# Editing an antibody Fv against a bacterial DUF6957 family protein

The target, a bacterial DUF6957 family protein or one domain of it: MSTPTEALNGLDLCVQEAADLVEREYGPGQRWCLVKHWTMLTVAGVGQPLLYAETVIHDSAGRFAQGEWVRTSPAVEPPANGLFRTRNTLYILNGPGAAASTTPQVVLSLH

The starting binder, an antibody Fv: VH: QVQLQQSGPELVKPGASVKISCKASGYTLTDLGISWVKQRPGEGPEWIGRIYAEEGQVSSTGKFKDKATLTADKSSNTAYIHLSSLTSEDSAVYFCARPYIHLQLSYWGQGTTLTVSS VL: DIQMTQSPASLSASVGEAVTITCRLSENTLTLAAWYQQKQGKSPQLLVYRLDSLAEGVPSRFSGSGSGTQFSLKINSLQPEDFGTYYCQHADEDDYTFGGGTKLEIK

Co-folded model of the target and the binder:
């Protein structure tokens, strides 16, 4: 993982609670992914952060297996309130996480 | 082992509809989604969309949104693509495929050749 | 949307030679390319994922590399079974984009 690192807190939702939140606030059909052990990465030369999560809890679109990692595209709006939105997906950030600054080279080596 | 078995070739007239099946074995459709890919002769593959049977979630590109309808039957472990209002531009080989680890399509069906001729 | 441009469109080479195939993304998405091999009449087969990781059973004469918007597949010491068509691929969560292909033929 990159350095320096700052500790952050996310939400505490089960899969059903996450699904209910998404349907209520964003509507049916919004693709979403509930993750834990996540880091928001500010990447040199990139204007919005990327998300790296070590563990997918549930992906509504069947793209990522449960327990797998994910590295996202840049956020399309500033992340807030335990939510991280990309062009394609609303990521719901569960449990403790971190923020760090890094380089494109380090990002491309993550897995 | 994971296998994706597709229905046989189709020869159809313009304006008709066709439904192509993809039966999965060694894996359930509730684990990950199944993607569909179109490939015209001499061209690269073109991703149509994905269906995730567990949630009933469908993603598709705008190009195919009105052309292709993706469905799945969890009890038979079979995914389907329904193609409507067929034209010669729809003549292609259609593949079903799914990832193993990440996004990359590791398992492919054998392909179904669709020929639309007048 | 992301475009992926692959070159060359075709390539002739002899057994034992080394070849390089390239792909270029229209913008830097900080994603990693994948590569597929397709034999005539068959489905594509995953060859390289996450830039430089070989899929199961793929021999070490294949290697992937690149950064930013430019990615390469190198095949060292071509074998008869390596002739076919090669495709690069980019995936951005739901954006599966393939290159147009490189047909590798025996000289």
């Amino acid at each position: 993982m990159s350095t320096p690192t700052e500790a952050l807190n996310g939400l505490d939702l089960c899969v059903q609670e996450a699904a209910d939140l998404v349907e209520r606030e964003y509507g049916p059909g919004q693709r979403w992914c509930l993750v834990k052990h996540w880091t928001m990465l500010t990447v040199a030369g990139v204007g919005q952060p990327l998300l790296y999560a070590e563990t997918v809890i549930h992906d509504s679109a069947g793209r990522f297996a449960q327990g797998e990692w994910v590295r996202t595209s840049p956020a399309v709006e500033p992340p807030a309130n335990g939510l991280f939105r990309t062009r394609n997906t609303l990521y719901i950030l569960n449990g403790p996480g971190a923020a760090a600054s890094t380089t494109p080279q380090v990002v491309l080596s993550l897995h | 082992q994971v296998q994706l078995q597709q229905s046989g070739p189709e020869l159809v007239k313009p304006g008709a509809s066709v439904k192509i099946s993809c039966k999965a074995s060694g894996y359930t459709l509730t684990d990950l989604g199944i993607s569909w890919v179109k490939q015209r002769p001499g061209e690269g593959p073109e991703w149509i969309g994905r269906i995730y049977a567990e949630e009933g979630q469908v993603s598709s590109t705008g190009k195919f949104k009105d052309k292709a309808t993706l469905t799945a039957d969890k009890s038979s472990n079979t995914a389907y693509i329904h193609l409507s209002s067929l034209t010669s531009e729809d003549s292609a080989v259609y593949f079903c495929a799914r990832p193993y680890i990440h996004l990359q399509l590791s398992y492919w069906g054998q392909g179904t050749t669709l020929t639309v001729s007048s | 949307d992301i475009q992926m441009t692959q070159s060359p469109a075709s390539l002739s080479a002899s057994v034992g030679e080394a070849v390089t195939i390239t792909c270029r993304l229209s913008e830097n998405t900080l994603t990693l390319a994948a590569w597929y091999q397709q034999k005539q009449g068959k489905s594509p087969q995953l060859l390289v994922y996450r830039l430089d990781s070989l899929a199961e059973g793929v021999p070490s004469r294949f290697s992937g590399s690149g950064s930013g918007t430019q990615f390469s597949l190198k095949i060292n010491s071509l074998q008869p079974e390596d002739f076919g068509t090669y495709y690069c691929q980019h995936a951005d969560e739901d954006d599966y984009t393939f290159g147009g292909g490189t047909k590798l033929e025996i000289k």

The site centres on the target's stretch from H58 to S73, mostly loop, together with R31, the T86 to Y91 segment and the helix bearing L108. VH mainly meets the long loop, while VL reaches S73, N88 and the helix.

Binder residues are marked VH or VL and unmarked residues belong to the target; numbering is sequential along each chain. Every structure and binding effect described here is computed rather than measured. Each design is made from the best so far, called the parent.

## Design 1: VH G33S, VH Y52W and VL D94F

In the parent, VH G33 forms a backbone hydrogen bond with G62, VH Y52 lies along S60 to G62, and VL D94 makes salt bridges with R31 and R63. In simulations of the complex, the variant is predicted to bind far less favorably than the parent. It has no reliable placement on the target, so the cause cannot be traced. The edits are dropped.

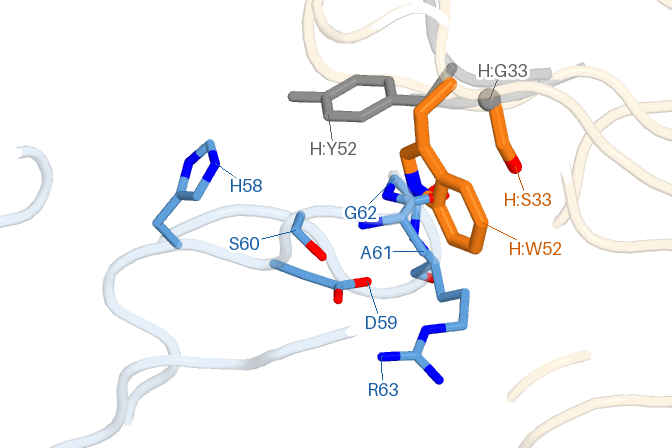
VH Y52W and VH G33S laid onto the parent's pose near H58 to R63, with old side chains gray, new ones orange and target residues blue. These views use one predicted model apiece and draw its polar contacts as dashes; the text counts only contacts that most of the models share.

## Design 2: VH V58T

VH V58, in CDR-H2, has no lasting contact with the target. If threonine is introduced, binding is predicted to stay about the same. The similarly shaped threonine makes no stable contact either, which probably explains the result. The parent stays.

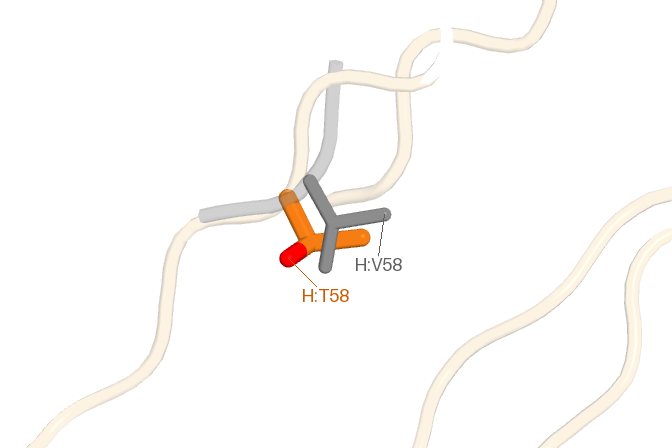
VH V58T, with no target residue near enough to draw.

## Design 3: VL D92K and VL E93S

In CDR-L3, VL D92 pairs with R87, while VL E93 hydrogen-bonds to S73, T86, T89 and Y91. Benchmarked against the parent, the variant ranks far lower for predicted binding. Its position on the target is uncertain. Lysine may repel R87, and serine may be too short to reach glutamate's partners. Neither edit is kept.

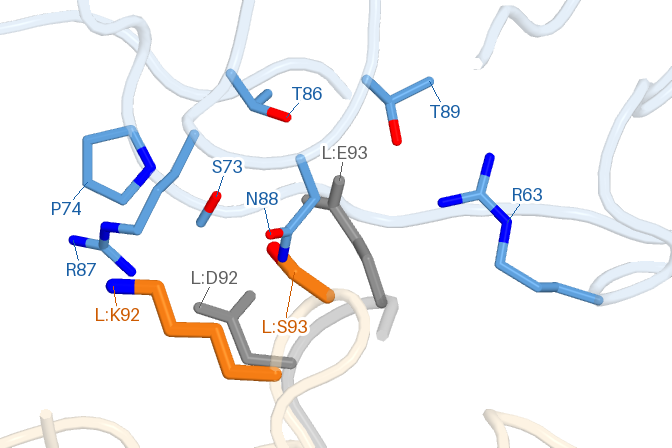
VL E93S and VL D92K laid onto the parent's pose near S73 and T86 to T89.

## Design 4: VL D94W

VL D94 touches N88 and pairs with R31 and R63. In the tryptophan variant, the binder's modelled hold on the target is weaker. The ring rests against R63, F64 and V70, but the salt bridges from this position disappear and VH R50 now lies near the like-charged R31. Aromatic contact seems a poor substitute for an acid among these arginines, so aspartate stays.

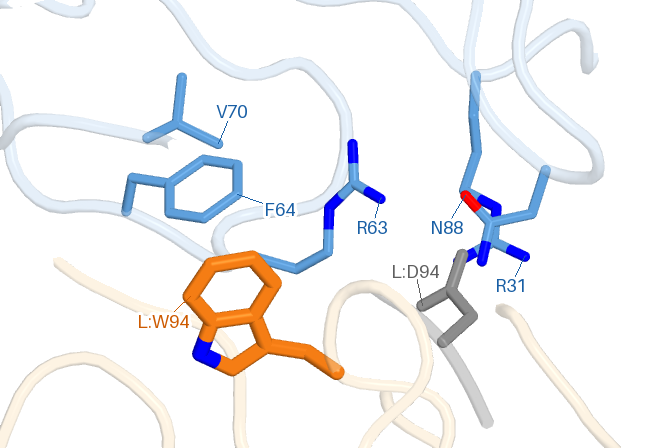
VL D94W among R31, R63, F64, V70 and N88.

## Design 5: VH I101L, VL L30Y and VL D94E

VH I101 rests against E68, VL L30 meets V46 and L50, and VL D94 bridges R31 and R63. In simulations, this variant is computed to bind less favorably than the parent. Tyrosine and glutamate keep their predecessors' partners, but leucine only grazes E68. Hydrogen bonds from VH H102 to W69 and from VL E93 to T89 are lost, suggesting that the new shapes shift the fit. The edits are dropped.

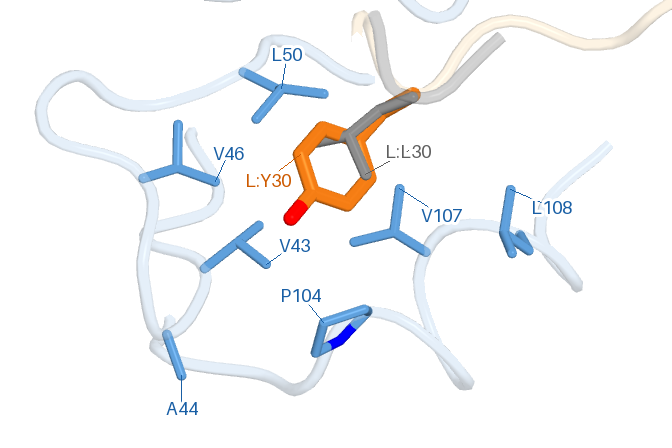
VL L30Y beside V46, L50, P104, V107 and L108.

## Design 6: VH L32S, VH Y52F and VL L32E

VH L32 contacts F64 and A65, VH Y52 covers S60 to G62, and VL L32 meets L108. With these edits, binding is expected to weaken sharply. No dependable model of the complex emerges. Polar replacements for the leucines plausibly sacrifice hydrophobic contact, although the missing tyrosine hydroxyl could also matter. The parent stays.

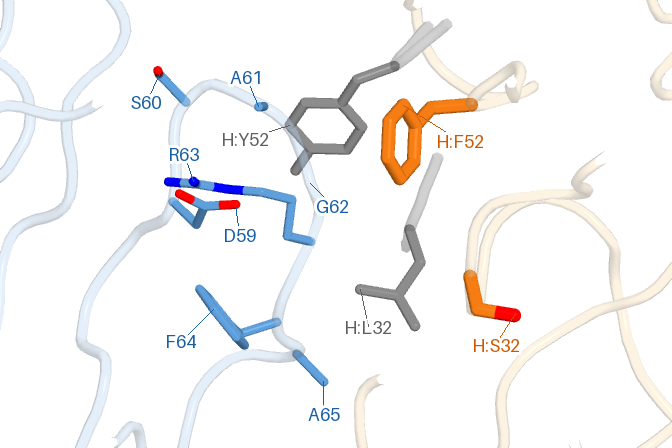
VH Y52F and VH L32S along D59 to A65.

## Design 7: VH E55N

VH E55, in CDR-H2, hydrogen-bonds to H58 and lies against H58 and S60. Set against the parent, the asparagine variant ranks higher for predicted binding. It exchanges those contacts for a hydrogen bond to the S60 backbone. A shorter, neutral amide can both donate and accept hydrogen bonds, and may suit the neighbourhood of the acidic D59. This design becomes the parent.

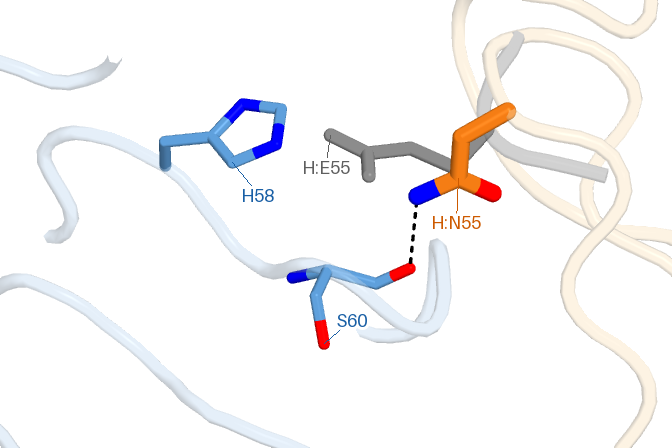
VH E55N beside H58 and S60.

## Design 8: VH G33K, VH S59A and VL D92G

VH G33 bonds to the G62 backbone, VH S59 hydrogen-bonds to R31, and VL D92 pairs with R87. In this variant, the binder's predicted hold is far weaker. It finds no clear binding position. Lysine may crowd the close approach to G62, while the other edits remove groups that engage arginines. None is kept.

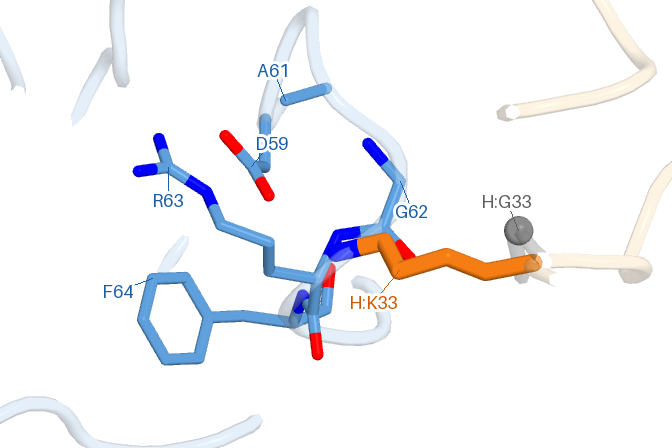
VH G33K laid onto the parent's pose near D59 and A61 to F64.

## Design 9: VL L51I

VL L51, in CDR-L2, makes no persistent target contact. In simulations, the isoleucine variant is predicted to bind about as favorably as the parent. Isoleucine likewise has no regular partner, and VL L32 loses its contact with L108 at no evident cost. The edit is not carried forward.

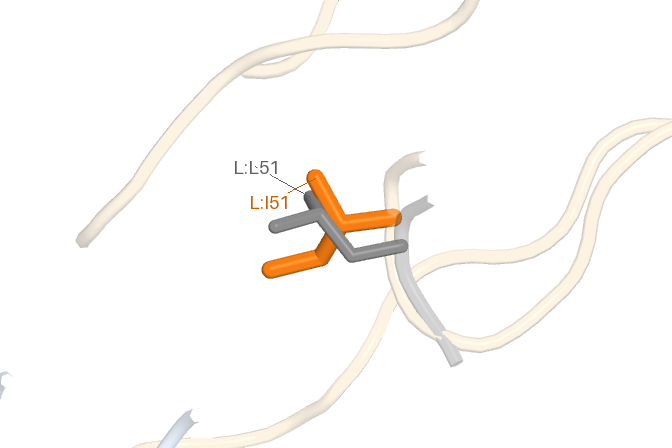
VL L51I, with no target residue near enough to draw.

## Design 10: VL L32V and VL R50S

VL L32 touches L108, and VL R50 lies against W69 and H111. If both are shortened, binding is predicted to stay about the same. Valine only brushes R71, serine has no steady partner, and a hydrogen bond to S73 passes from VL E93 to VL D92. The lost contacts appear to contribute little, or to be compensated. The parent stays.

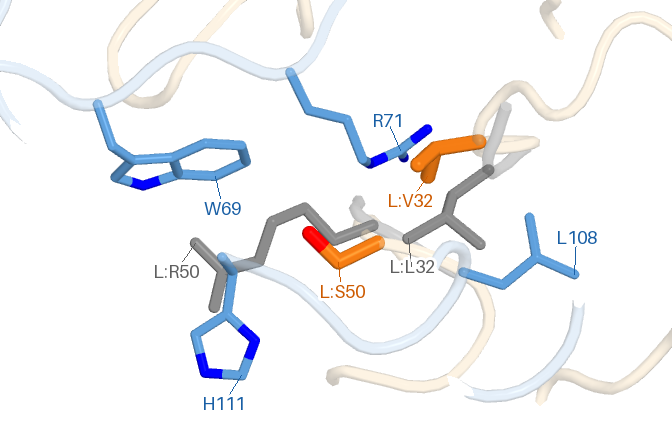
VL L32V and VL R50S near W69, R71, L108 and H111.

## Design 11: VH P99L, VH I101K and VL E93M

In CDR-H3, VH P99 grazes R63 and VH I101 grazes E68; VL E93 hydrogen-bonds to S73, T86 and T89. Compared with the parent, the variant ranks lower for computed binding. Leucine settles against R63, but lysine forms no salt bridge with E68. Methionine lies against R63, F64 and N88 without glutamate's hydrogen bonds, and VH S59 loses its bond to R31. These polar losses may outweigh the added packing. The edits are dropped.

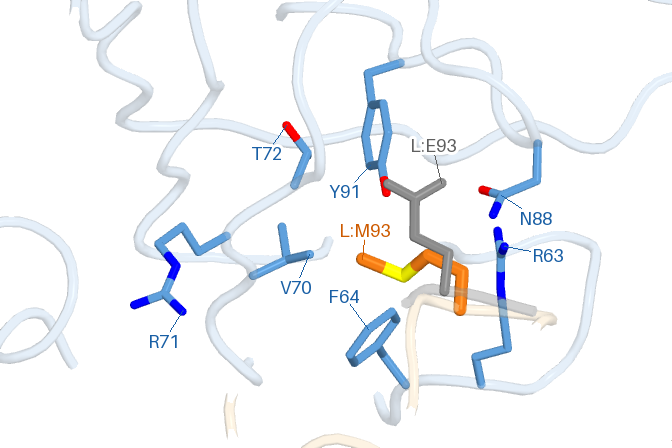
VL E93M near R63, F64, T72, N88 and Y91.

## Design 12: VH R50V and VL L32F

VH R50 bonds to the A61 backbone and leans on R63, despite the like charges of R31 and R63. VL L32 touches L108. In this variant, the modelled hold on the target is much weaker, and the binder cannot be placed reliably. Valine may leave a gap that outweighs any relief of repulsion, or phenylalanine may be too bulky. Neither edit is kept.

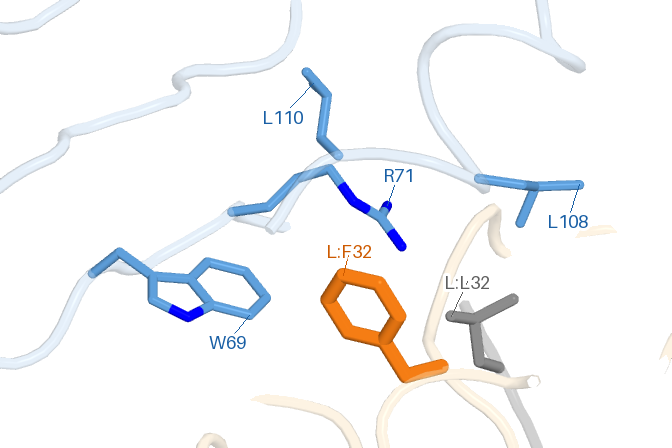
VL L32F near W69, R71, L108 and L110.

## Design 13: VL T31D and VL D95Y

VL T31 skims L108, and VL D95 pairs with R87 in the current parent. In simulations, the variant is predicted to bind more favorably. Tyrosine gives up the salt bridge to lie against N88, the new aspartate lightly touches R71 and L108, and VL D94 gains packing against R63. VL E93 lets go of T86 and T89. Better packing at N88 or an acid near R71 could explain the gain. Both edits enter the parent.

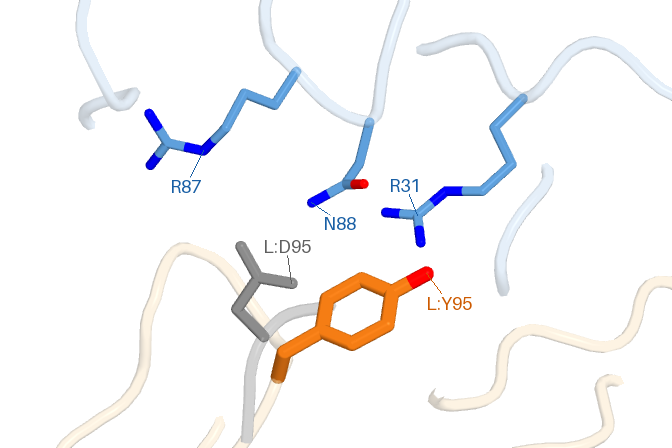
VL D95Y beside R31, R87 and N88.

## Design 14: VH Q57D

VH Q57 rests against R31 and A61. If aspartate is introduced, binding is predicted to weaken. It keeps the A61 contact and forms a salt bridge with R31, which also bonds to the VH V58 backbone. However, VH H102 loses its hydrogen bond to W69, VL Y95 loses its packing against N88, and VH R50 approaches the like-charged R63. These costs may exceed the local gain. The parent stays.

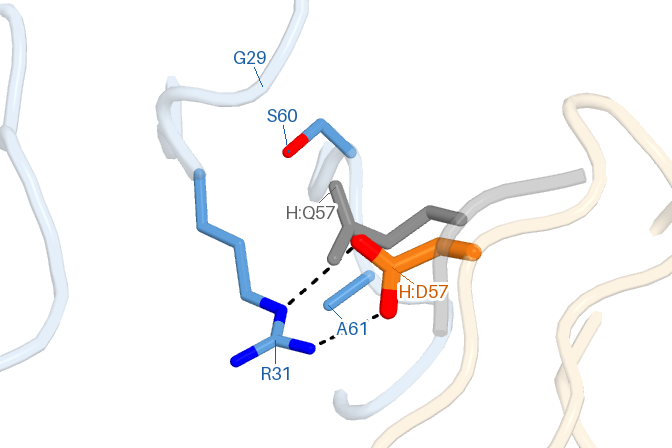
VH Q57D near G29, R31, S60 and A61.

## Design 15: VH G33Y, VL L30S and VL D31E

VH G33 bonds to G62. VL L30 now touches L50 and P104 and bonds through its backbone to R71, while VL D31 skims R71 and L108. Benchmarked against the parent, the variant ranks far lower for predicted binding. No trustworthy arrangement results. Tyrosine may not fit beside G62, and serine probably forfeits leucine's hydrophobic contacts. The edits are dropped.

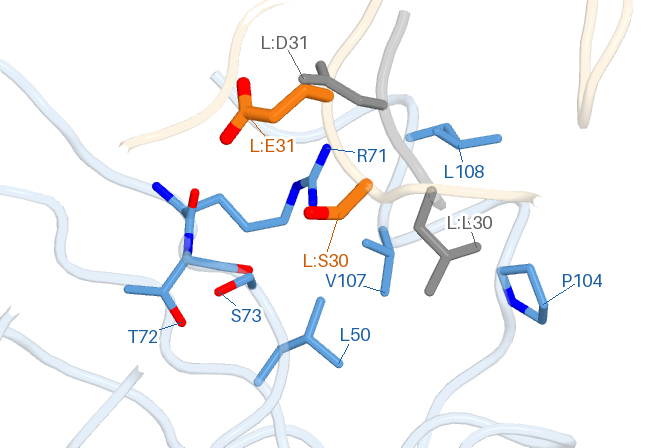
VL L30S and VL D31E laid onto the parent's pose near L50, R71, P104 and L108.

## Design 16: VH G33S and VH Q57D

VH G33 meets G62 backbone to backbone, and VH Q57 touches R31 and A61. In this variant, the binder's computed hold is weaker. Serine keeps the backbone bond and adds a side-chain hydrogen bond to G62, while aspartate pairs with R31. Yet VH R50 loses its bond to A61, and VH H102 leaves F64. Serine apparently fits but does not offset the cost of VH Q57D. The parent stays.

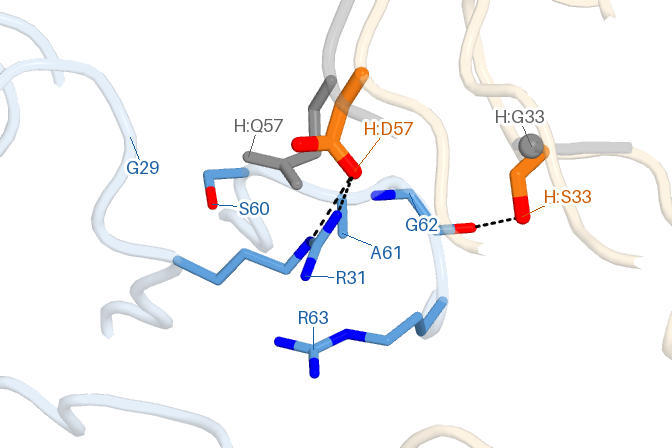
VH Q57D and VH G33S near R31 and S60 to R63.

## Design 17: VH G33S, VH Q57D and VH P99K

The same pair of edits, facing G62, R31 and A61, is joined by lysine in place of VH P99, which only grazes R63. In simulations, this variant is computed to bind more favorably than the parent. Serine and aspartate make the same contacts as in design 16, and lysine forms a salt bridge with E68. VL L30 also gains contact with V107, and VL R50 bonds to the L108 backbone.

Only VH P99K separates this design from design 16, so it accounts for the predicted improvement in this background, probably by giving E68 a partner of opposite charge. All three edits enter the parent.

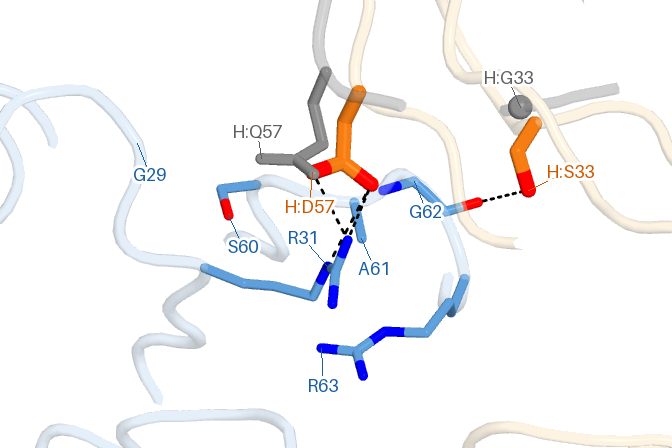
VH Q57D and VH G33S with G29, R31 and S60 to R63.

## Design 18: VH S59N

VH S59 hydrogen-bonds to R31. If asparagine is introduced, binding is expected to stay about the same. The larger side chain rests against R31 without the hydrogen bond, suggesting that either kind of contact serves here. The edit is not kept.

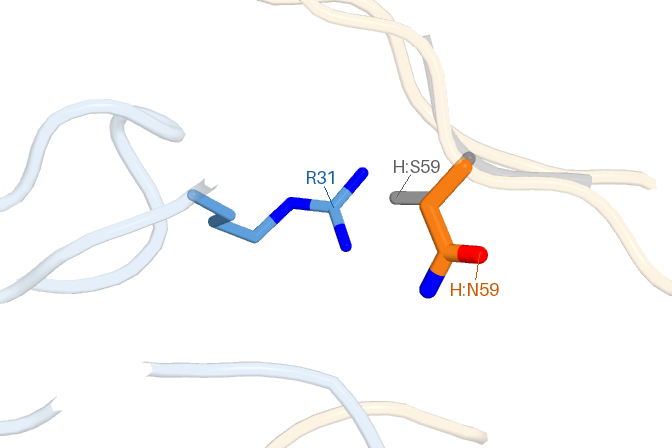
VH S59N beside R31.

## The accumulated edits

Design 17 is the best overall, and its predicted binding ranks far above that of the starting Fv. It carries VH G33S, VH E55N, VH Q57D, VH P99K, VL T31D and VL D95Y, and its interface is modelled with confidence.

Its sequence: VH: QVQLQQSGPELVKPGASVKISCKASGYTLTDLSISWVKQRPGEGPEWIGRIYAENGDVSSTGKFKDKATLTADKSSNTAYIHLSSLTSEDSAVYFCARKYIHLQLSYWGQGTTLTVSS VL: DIQMTQSPASLSASVGEAVTITCRLSENTLDLAAWYQQKQGKSPQLLVYRLDSLAEGVPSRFSGSGSGTQFSLKINSLQPEDFGTYYCQHADEDYYTFGGGTKLEIK

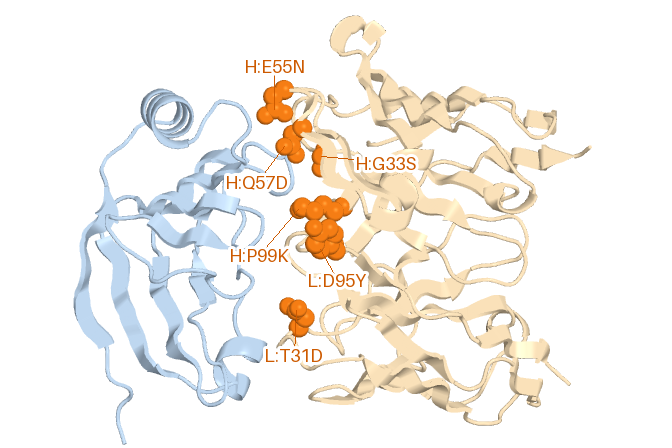
The whole final complex, with the target pale blue, the binder pale orange and side chains that differ from the start as orange spheres.

## What this target wants from a binder

Along the target's S60 to A65 loop, the predictions favor a close fit: glycine or serine at VH 33 against G62, and a neutral amide at VH 55 for the S60 backbone. VH L32, VH R50 and VH Y52 complete this surface, though none is tested alone. Lysine at VH 99 reaches E68, whereas lysine at VH 101 makes no such bridge.

In VL, the predictions favor glutamate at position 93 for hydrogen bonds to S73, aspartate at 94 beside R63, and leucine at 30 against P104 and V107. VL D31 and VL Y95 are favored as a pair; in the final model the former makes a salt bridge with R71 and the latter hydrogen-bonds to N88.

The predictions argue against an aromatic ring at VL 94 and against VH Q57D alone, despite its salt bridge. On the less direct evidence of combined edits, they also disfavor large side chains at VH 33, the loss of VH R50 or of the acids at VL 92 and VL 93, and polar replacements for the interface leucines.